# Tuning a minibinder against an MFS transporter

The target is an MFS transporter from Pseudomonadota, or possibly one domain of it.

Target sequence: MGTAFEGVSTMNGPPPVDAAAFKNGMRRLAGAVCILTVRKGGMRAGLTATAVMSVSAQPPRLMVCMNRGVFAHDLLEVGGPLCVNVLGADSLGDARRFAGMVDGVIGDERFRRGAWRDGEAGAPVLDDALAAFECRVVEMIPASSHTMVLCEVVGLRTPGADEAAGRSGQPLVYFDGRFASIGEL

Starting binder: LELAIRYVRDQFSNGDLDVDDEVEIEAEYDPDDNRAYFKVRRRRPGEEEAKTFYAYYDYDTRRLYLERIE

The two are predicted to dock like this:
């Protein structure tokens, strides 16, 4: 009898890769840097992230993937606000603050630097983001260490040429453990 | 207390970018001033020594305060 459970597991094909190999591979996937922001009960939070993807245009929906261990996750609720602030390269300072890379700048102090305002949908909005997707949470789907958060976009700001004057307009990218931007080949 | 610990831990994470930082948190609630006190040791890849952050969460103001970094 002794190995019945082991036999069942081997019938499903190759085992998953280990976490270190997975992380190393994921570092090769260049990602547009965003700050995800939320609000609930007088508290606000945000985190630097790249786990954002388009879901559909009609209805306008996106998905974010959020670690259950971060405080922003405690502020999520179905029907609640979430903003995806897509960062330009000029917003590296904001990205570093919301990624915990600036010692001494913690908690709400992270919002007291940069051009943050209260969005009409409820979550903080970065005025100089390349795009700010103001969302309402539609569904929260458990996925291992993370929650997949399906969002409907109820407000959208993309600065026009006049509002972007004096800015590079280049995206902020995270690749191989480093912040970067893009160039044409 | 658990929510406050998670709030503090979040301040020392890299969001979803990198989880290689090692963070150890010691927490103690003081009923005399209604604060949770934290000692946070963070070790980053490439650093020989961890840094220690001393902070407290004040339940009356609902804010986290940084006392010192060593």
């Amino acid at each position: 009898m002794g190995t019945a459970f082991e036999g069942v597991s081997t019938m499903n094909g190759p085992p998953p890769v280990d976490a270190a190999a997975f992380k190393n591979g994921m570092r090769r996937l260049a990602g547009a840097v965003c700050i995800l922001t939320v609000r609930k009960g007088g508290m606000r939070a945000g985190l630097t992230a790249t786990a954002v993807m388009s879901v559909s245009a009609q209805p306008p929906r996106l998905m974010v993937c959020m670690n259950r261990g971060v405080f922003a996750h405690d502020l999520l609720e179905v029907g609640g606000p979430l903003c995806v602030n897509v960062l330009g390269a000029d917003s590296l300072g904001d990205a570093r603050r919301f990624a915990g890379m600036v010692d001494g700048v913690i908690g709400d102090e992270r919002f007291r630097r940069g051009a943050w305002r209260d969005g009409e949908a409820g979550a903080p909005v970065l005025d100089d983001a390349l795009a700010a997707f103001e969302c309402r949470v539609v569904e929260m789907i458990p996925a291992s260490s993370h929650t997949m958060v399906l969002c409907e976009v109820v407000g959208l700001r993309t600065p026009g040429a006049d509002e972007a004057a004096g800015r590079s307009g280049q995206p902020l990218v995270y690749f191989d453990g480093r912040f970067a931007s893009i160039g044409e080949l | 207390l658990e929510l406050a610990i998670r709030y503090v831990r979040d301040q020392f994470s890299n969001g979803d970018l990198d989880v290689d930082d090692e963070v150890e948190i010691e927490a103690e609630y003081d009923p005399d001033d209604n604060r949770a006190y934290f000692k946070v040791r963070r070790r980053r890849p490439g650093e020989e020594e961890a840094k220690t952050f001393y902070a407290y969460y004040d339940y009356d103001t609902r804010r986290l305060y940084l006392e010192r970094i060593e």

Every structure and binding effect here is a prediction model's estimate, presumably reasonable but not measured.

## Design 1

Problem: What do Val19→Asn and Leu66→Met do to the starting binder?

Solution: Predicted affinity increases, and this design becomes the incumbent. On strand 4, Met66 lies against target Gly104 and Ile106, as leucine did, while binder Tyr7 gains contact with target Gly107. Loop position 19 has no stable partner before or after. Flexible methionine may fit the surface better, but neither mutation is tested alone.

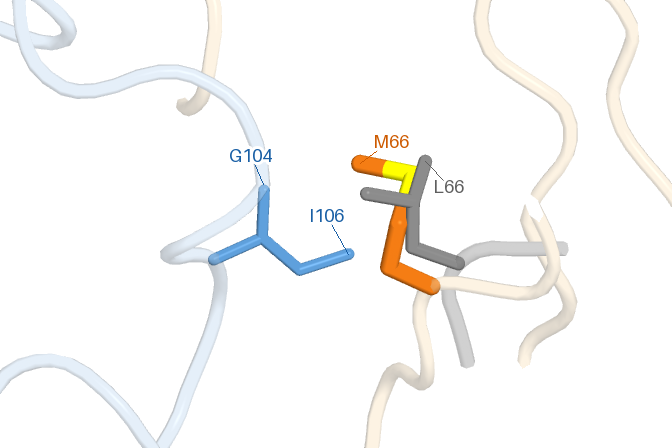
Leu66→Met beside target Gly104 and Ile106, with the old side chain gray, the new one orange and target residues blue. Only one of the repeated predictions is pictured each time, with dashes for its possible hydrogen bonds; a bond that most other predictions lack is treated as absent in the text.

## Design 2

Problem: How does the incumbent respond to Tyr57→Phe and Ile69→Tyr?

Solution: The pair is computed to be favorable and is kept. Position 57, on strand 3, loses its hydroxyl but still touches target Met43. On strand 4, Tyr69 extends isoleucine's contact with target Asp103 to Gly104. A flat ring plausibly suits the exposed backbone around a glycine.

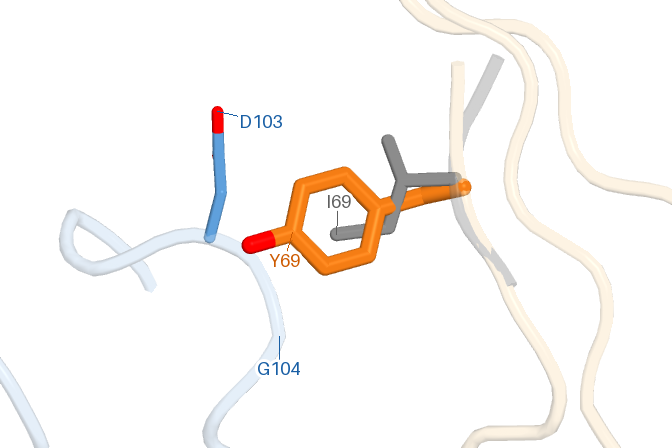
Ile69→Tyr with target Asp103 and Gly104.

## Design 3

Problem: What follows from Gly15→Ser, in the loop after helix 1?

Solution: Predicted binding is improved, so Ser15 stays. Glycine only grazed the target, whereas serine hydrogen-bonds to target Asn67. The loop's other contacts shift: binder Asn14 replaces Asp16 in bonding to the backbone of target Thr48, and the backbone of binder Leu17 bonds to target Tyr174. Being less flexible than glycine, serine may help settle the loop.

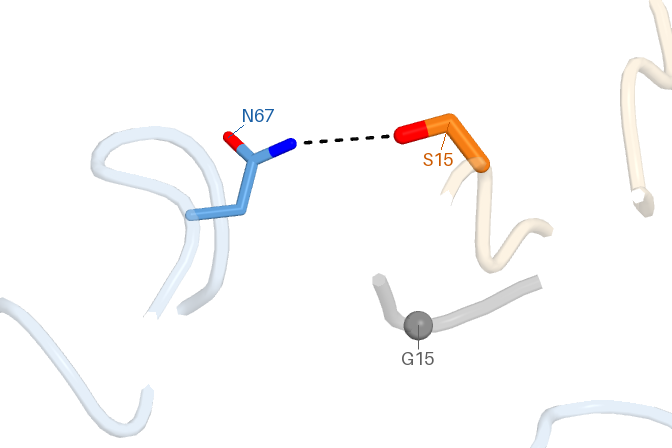
Gly15→Ser near target Asn67, with the old binder laid onto the new pose.

## Design 4

Problem: What is the combined effect of Ser15→Gly, Asn19→Leu and Met66→Phe?

Solution: Predicted affinity decreases sharply, and the incumbent stands. Gly15 gives up the bond to target Asn67, and binder Asn14 loses its bond to target Thr48. Leu19 makes only glancing contact, and Phe66 meets the same target residues as methionine. Undoing design 3 probably accounts for part of the loss.

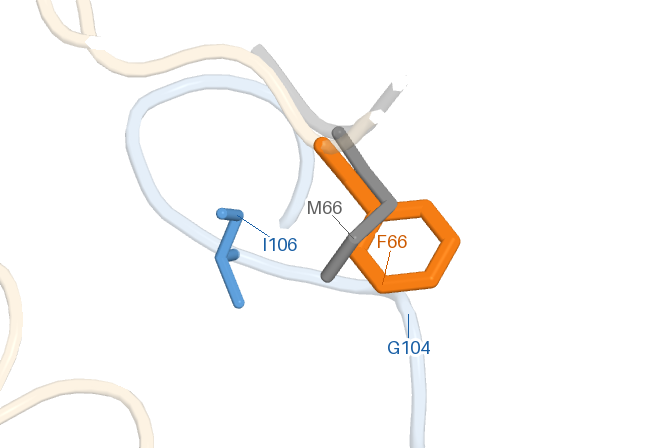
Met66→Phe with target Gly104 and Ile106.

## Design 5

Problem: How does Tyr69→Arg fare on its own?

Solution: The binder is less likely to bind, by the model, so Tyr69 remains. Arginine might seem a natural partner for target Asp103, yet it forms no lasting contact, and the ring's packing against target Asp103 and Gly104 is gone. This position appears to benefit more from packing than from charge.

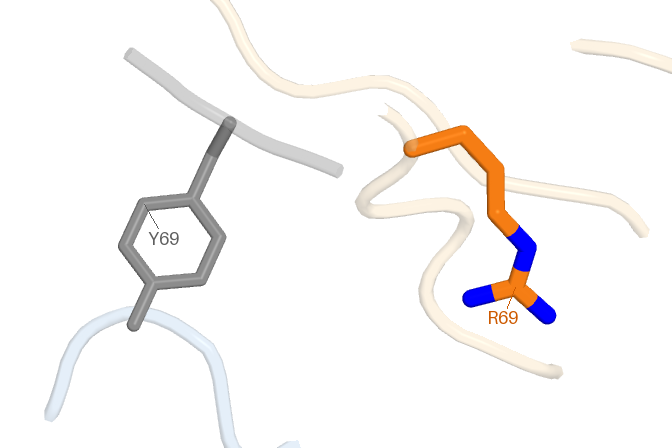
Tyr69→Arg, with the old binder laid onto the new pose and no target residue near enough to draw.

## Design 6

Problem: What happens with Gln11→Asp and Leu17→Tyr?

Solution: Predicted binding is greatly reduced, and both are dropped. In helix 1, Asp11 turns glutamine's side-chain hydrogen bond with target Arg110 into a salt bridge. In the loop, Tyr17 reaches more residues but loses the backbone bond to target Tyr174. Binder Leu3 also leaves target Phe71 and Asp74, suggesting that the helix sits less well.

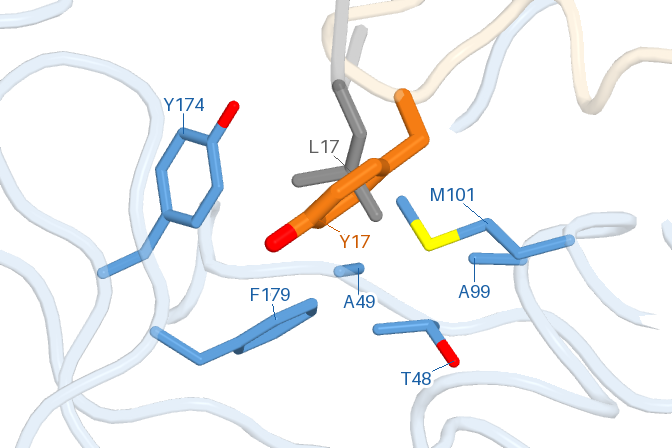
Leu17→Tyr among target Thr48, Ala99, Met101, Tyr174 and Phe179.

## Design 7

Problem: Where do Leu3→Met, Asp21→Asn and Arg41→Glu lead?

Solution: Predicted affinity increases, and all three join the incumbent. Met3 keeps leucine's contact with target Phe71 but not Asp74; positions 21 and 41 have no stable target partner. Binder Asn19 now bonds to the backbone of target Ala99 and Gly100, while binder Ser15 releases target Asn67. That exchange also occurs in design 5, so the contacts do not readily explain the gain.

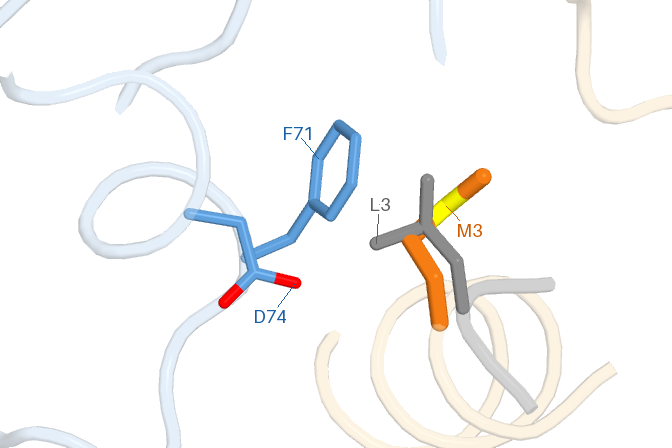
Leu3→Met with target Phe71 and Asp74.

## Design 8

Problem: What do Gln11→Asp, Ser15→Leu and Asn19→Asp do together?

Solution: The set is computed to be strongly unfavorable and is discarded. Asp11 pairs with target Arg110 but loses the backbone bond to it. Leu15 trades a backbone bond to target Lys23 for packing around target Val70. Asp19, lacking asparagine's side-chain donor, loses the bonds to target Ala99 and Gly100. Binder Asp18 also parts from target Arg27, suggesting a displaced loop.

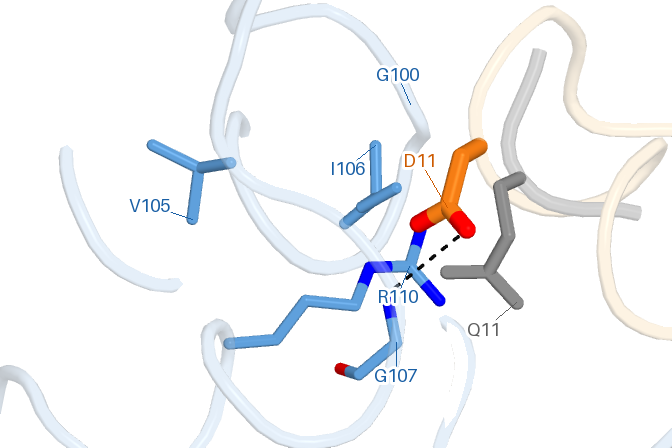
Gln11→Asp with target Ile106, Gly107 and Arg110.

## Design 9

Problem: How do Asn19→Phe, Arg62→Gly and Arg63→Glu affect the prediction?

Solution: Predicted binding is reduced, and none is kept. Phe19 still touches target Met101 but cannot replace asparagine's hydrogen bonds. On strand 4, Gly62 nearly loses contact with target Met43, and Glu63 replaces a salt bridge to target Asp108 with a close pair of negative charges. Any of these could contribute.

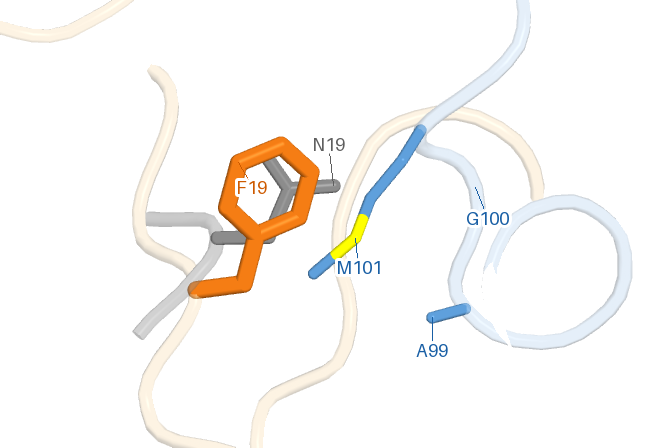
Asn19→Phe with target Ala99, Gly100 and Met101.

## Design 10

Problem: What results from Met3→Tyr and Tyr7→Val in helix 1?

Solution: By the model, this design is much less likely to bind than the incumbent, which stays. Tyr3 swaps packing against target Phe71 for a hydrogen bond to target Asp74. Tyr7 spanned target Met43, Phe71 and Gly107, but the short valine reaches only Phe71. Binder Phe57 loses target Met43 too. The new polar contact presumably cannot repay the lost packing.

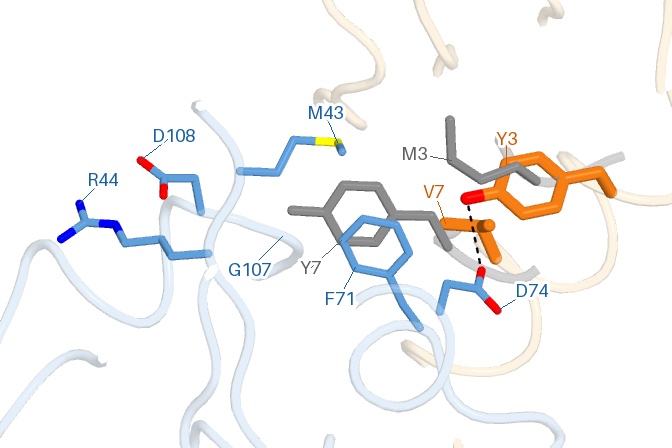
Tyr7→Val and Met3→Tyr with target Met43, Phe71, Asp74 and Gly107.

## Design 11

Problem: How does the loop respond to Leu17→Tyr and Asp20→Tyr?

Solution: Predicted affinity decreases, leaving the incumbent in place. Tyr17 adds target Ala49 and Thr50 as partners, hydrogen-bonding to the latter, but again loses the backbone bond to target Tyr174. Neutral Tyr20 forfeits the salt bridge to target Lys23. Binder Asn14 and Asp16 lose hydrogen bonds as well, so the rings may unsettle the loop.

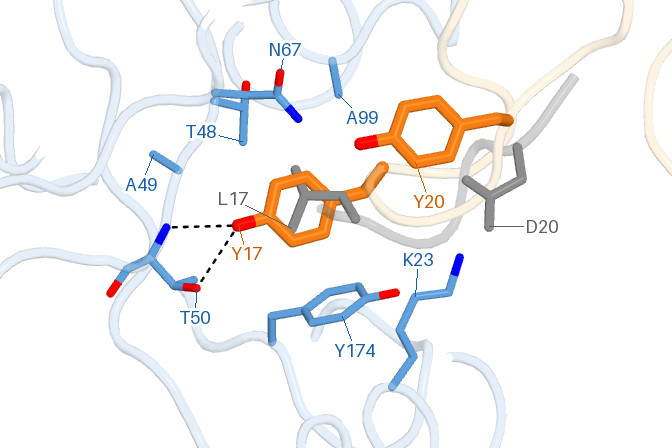
Leu17→Tyr and Asp20→Tyr with target Lys23, Thr48, Thr50 and Tyr174.

## Design 12

Problem: What comes of Met3→Leu, Gln11→His and Lys51→Tyr?

Solution: Predicted binding is severely reduced, and the set is rejected. The model cannot place this binder reliably, so its new contacts are unknown. Leu3 is tolerated in earlier incumbents, which points toward the other two mutations: histidine may not reproduce glutamine's bonds to target Gly107 and Arg110, and tyrosine cannot keep lysine's salt bridge to target Asp103.

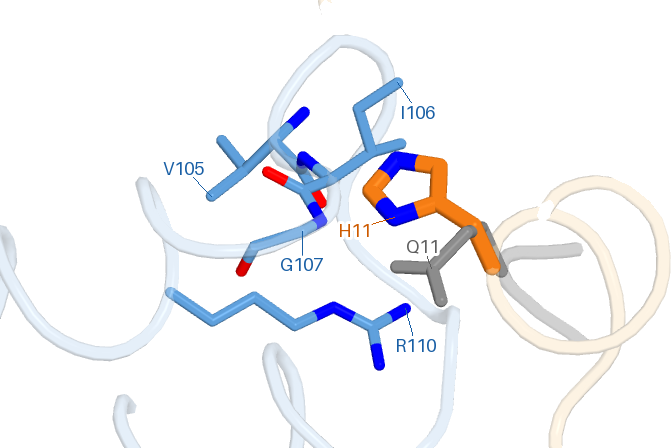
Gln11→His near target Ile106, Gly107 and Arg110, with the variant laid onto the earlier design's pose.

## Design 13

Problem: What is the effect of Gln11→Tyr, Ser15→Lys and Asp16→Tyr?

Solution: Predicted affinity decreases steeply, and the incumbent holds. Tyr11 bonds to the backbone of target Val102 and Val105 in place of glutamine's bonds to target Gly107 and Arg110. Lys15 merely brushes target Asn67, and Tyr16 exchanges a hydrogen bond to target His146 for nonpolar packing. With binder Asn14 and Asp18 also losing bonds, the bulkier residues seem to disrupt a polar network.

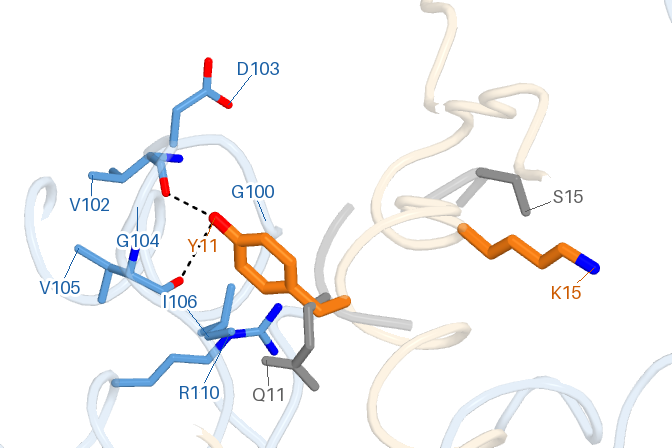
Gln11→Tyr and Ser15→Lys with target Val102, Val105, Ile106 and Arg110.

## Design 14

Problem: How do Met3→Val and Arg62→Glu compare with the incumbent?

Solution: The pair is computed to be unfavorable and is set aside. Val3 still touches target Phe71, and Glu62 still touches target Met43. The losses lie elsewhere: binder Tyr7 leaves target Met43, and binder Asp10 stops packing against target Phe71. Valine is a poor helix former and may shift helix 1, though the charge reversal could also matter.

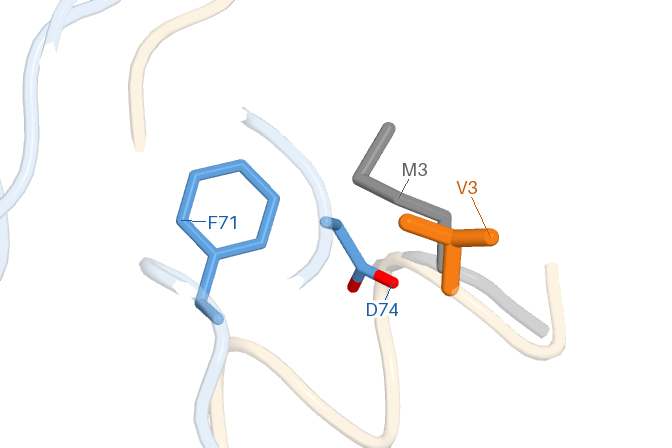
Met3→Val with target Phe71 and Asp74.

## Design 15

Problem: What do Lys51→Tyr on strand 3 and Leu64→Ser on strand 4 produce?

Solution: The model finds this binder far less likely to bind, so neither is retained. No dependable arrangement of the complex emerges. In the incumbent, Lys51 pairs with target Asp103 and Leu64 rests on target Ile106, so the mutations probably remove both a charge pair and a hydrophobic contact.

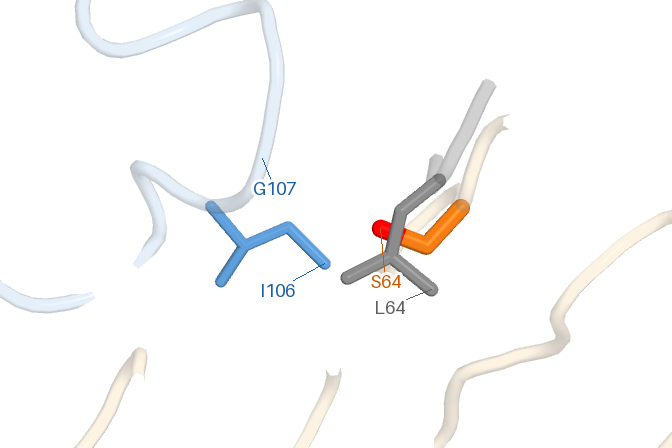
Leu64→Ser with target Ile106 and Gly107.

## Design 16

Problem: What happens with Gln11→Ser, Leu17→Phe and Arg63→Glu?

Solution: Predicted binding is reduced, and the incumbent carries on. The shorter Ser11 keeps target Ile106 and Gly107 but loses both bonds to target Arg110. Phe17 packs more broadly than leucine and preserves the backbone bond to target Tyr174. Glu63 bonds to the backbone of target Asp108 but faces its negative charge. Losses at 11 and 63 could mask a benefit at 17.

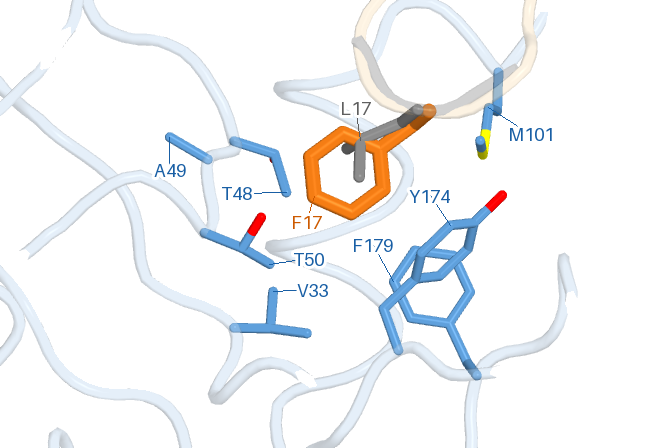
Leu17→Phe among target Thr48, Ala49, Thr50, Tyr174 and Phe179.

## Design 17

Problem: What does Leu64→Ala do by itself?

Solution: It is computed to be highly unfavorable, so leucine stays. Alanine's methyl group scarcely reaches target Ile106, against which leucine packed. As the only mutation, it implies that this hydrophobic contact matters greatly, and suggests that Leu64→Ser contributes to the result of design 15.

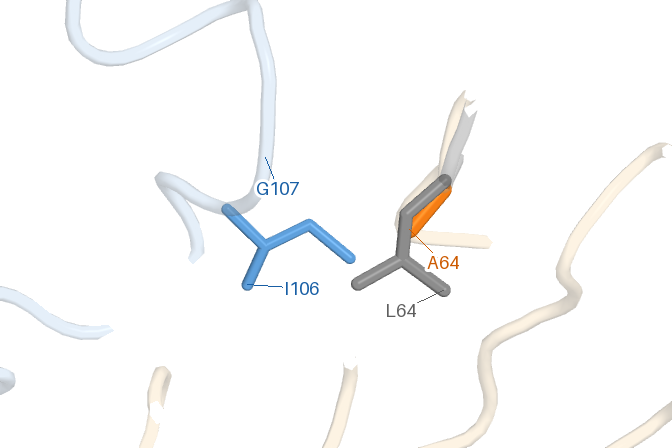
Leu64→Ala with target Ile106 and Gly107.

## Design 18

Problem: How do Gln11→Asp and Arg63→Glu fare as a pair?

Solution: Predicted affinity decreases greatly, and neither is adopted. Asp11 gains a salt bridge to target Arg110 at the cost of glutamine's hydrogen bonds to it. Glu63 pairs with target Arg112 but sits near the like-charged target Asp108. Every design with Asp11 suffers a large predicted loss, whereas the other Glu63 designs lose less, making Asp11 the likelier main cause.

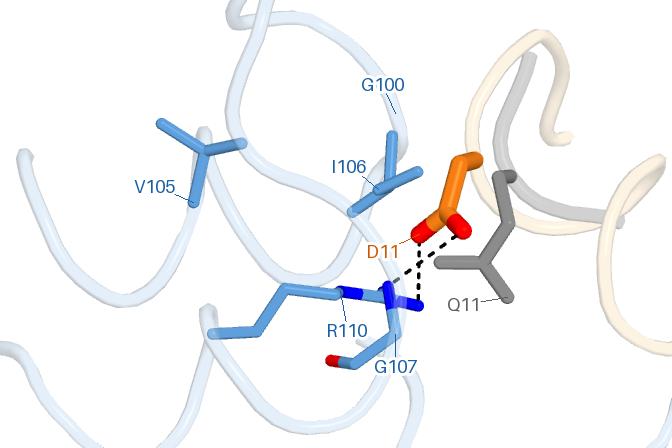
Gln11→Asp beside target Val105, Ile106, Gly107 and Arg110.

## What the predictions favor

Design 7 is the best overall, with predicted binding greatly improved over the start. It carries Leu3→Met, Gly15→Ser, Val19→Asn, Asp21→Asn, Arg41→Glu, Tyr57→Phe, Leu66→Met and Ile69→Tyr.

Final binder: LEMAIRYVRDQFSNSDLDNDNEVEIEAEYDPDDNRAYFKVERRRPGEEEAKTFYAYFDYDTRRLYMERYE

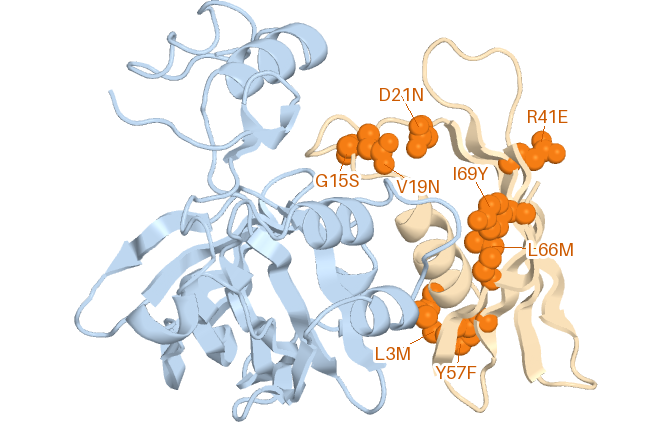
The final complex, with the target pale blue, the binder pale orange and side chains that differ from the start as orange spheres.

The predictions favor substantial nonpolar or aromatic side chains on two target patches. Binder Leu64, Met66 and Tyr69 cover target Asp103, Gly104 and Ile106, while binder Met3, Tyr7 and Phe57 cover target Met43 and Phe71.

They also favor neutral hydrogen-bonding residues: binder Gln11 against target Gly107 and Arg110, and Asn14, Ser15 and Asn19 in the binder loop, where Leu17 meets target Tyr174. Charges are complementary, with binder Asp18 and Asp20 facing target Arg27 and Lys23, and binder Arg6, Lys51 and Arg63 facing target Asp74, Asp103 and Asp108, respectively.

Single mutations support Ser15, Leu64 and Tyr69; the other preferences are inferred from contacts and combined mutations. The model's results argue against shrinking binder position 7 or 64, placing an acid at 11 or 63, and trading the loop's polar contacts for bulk.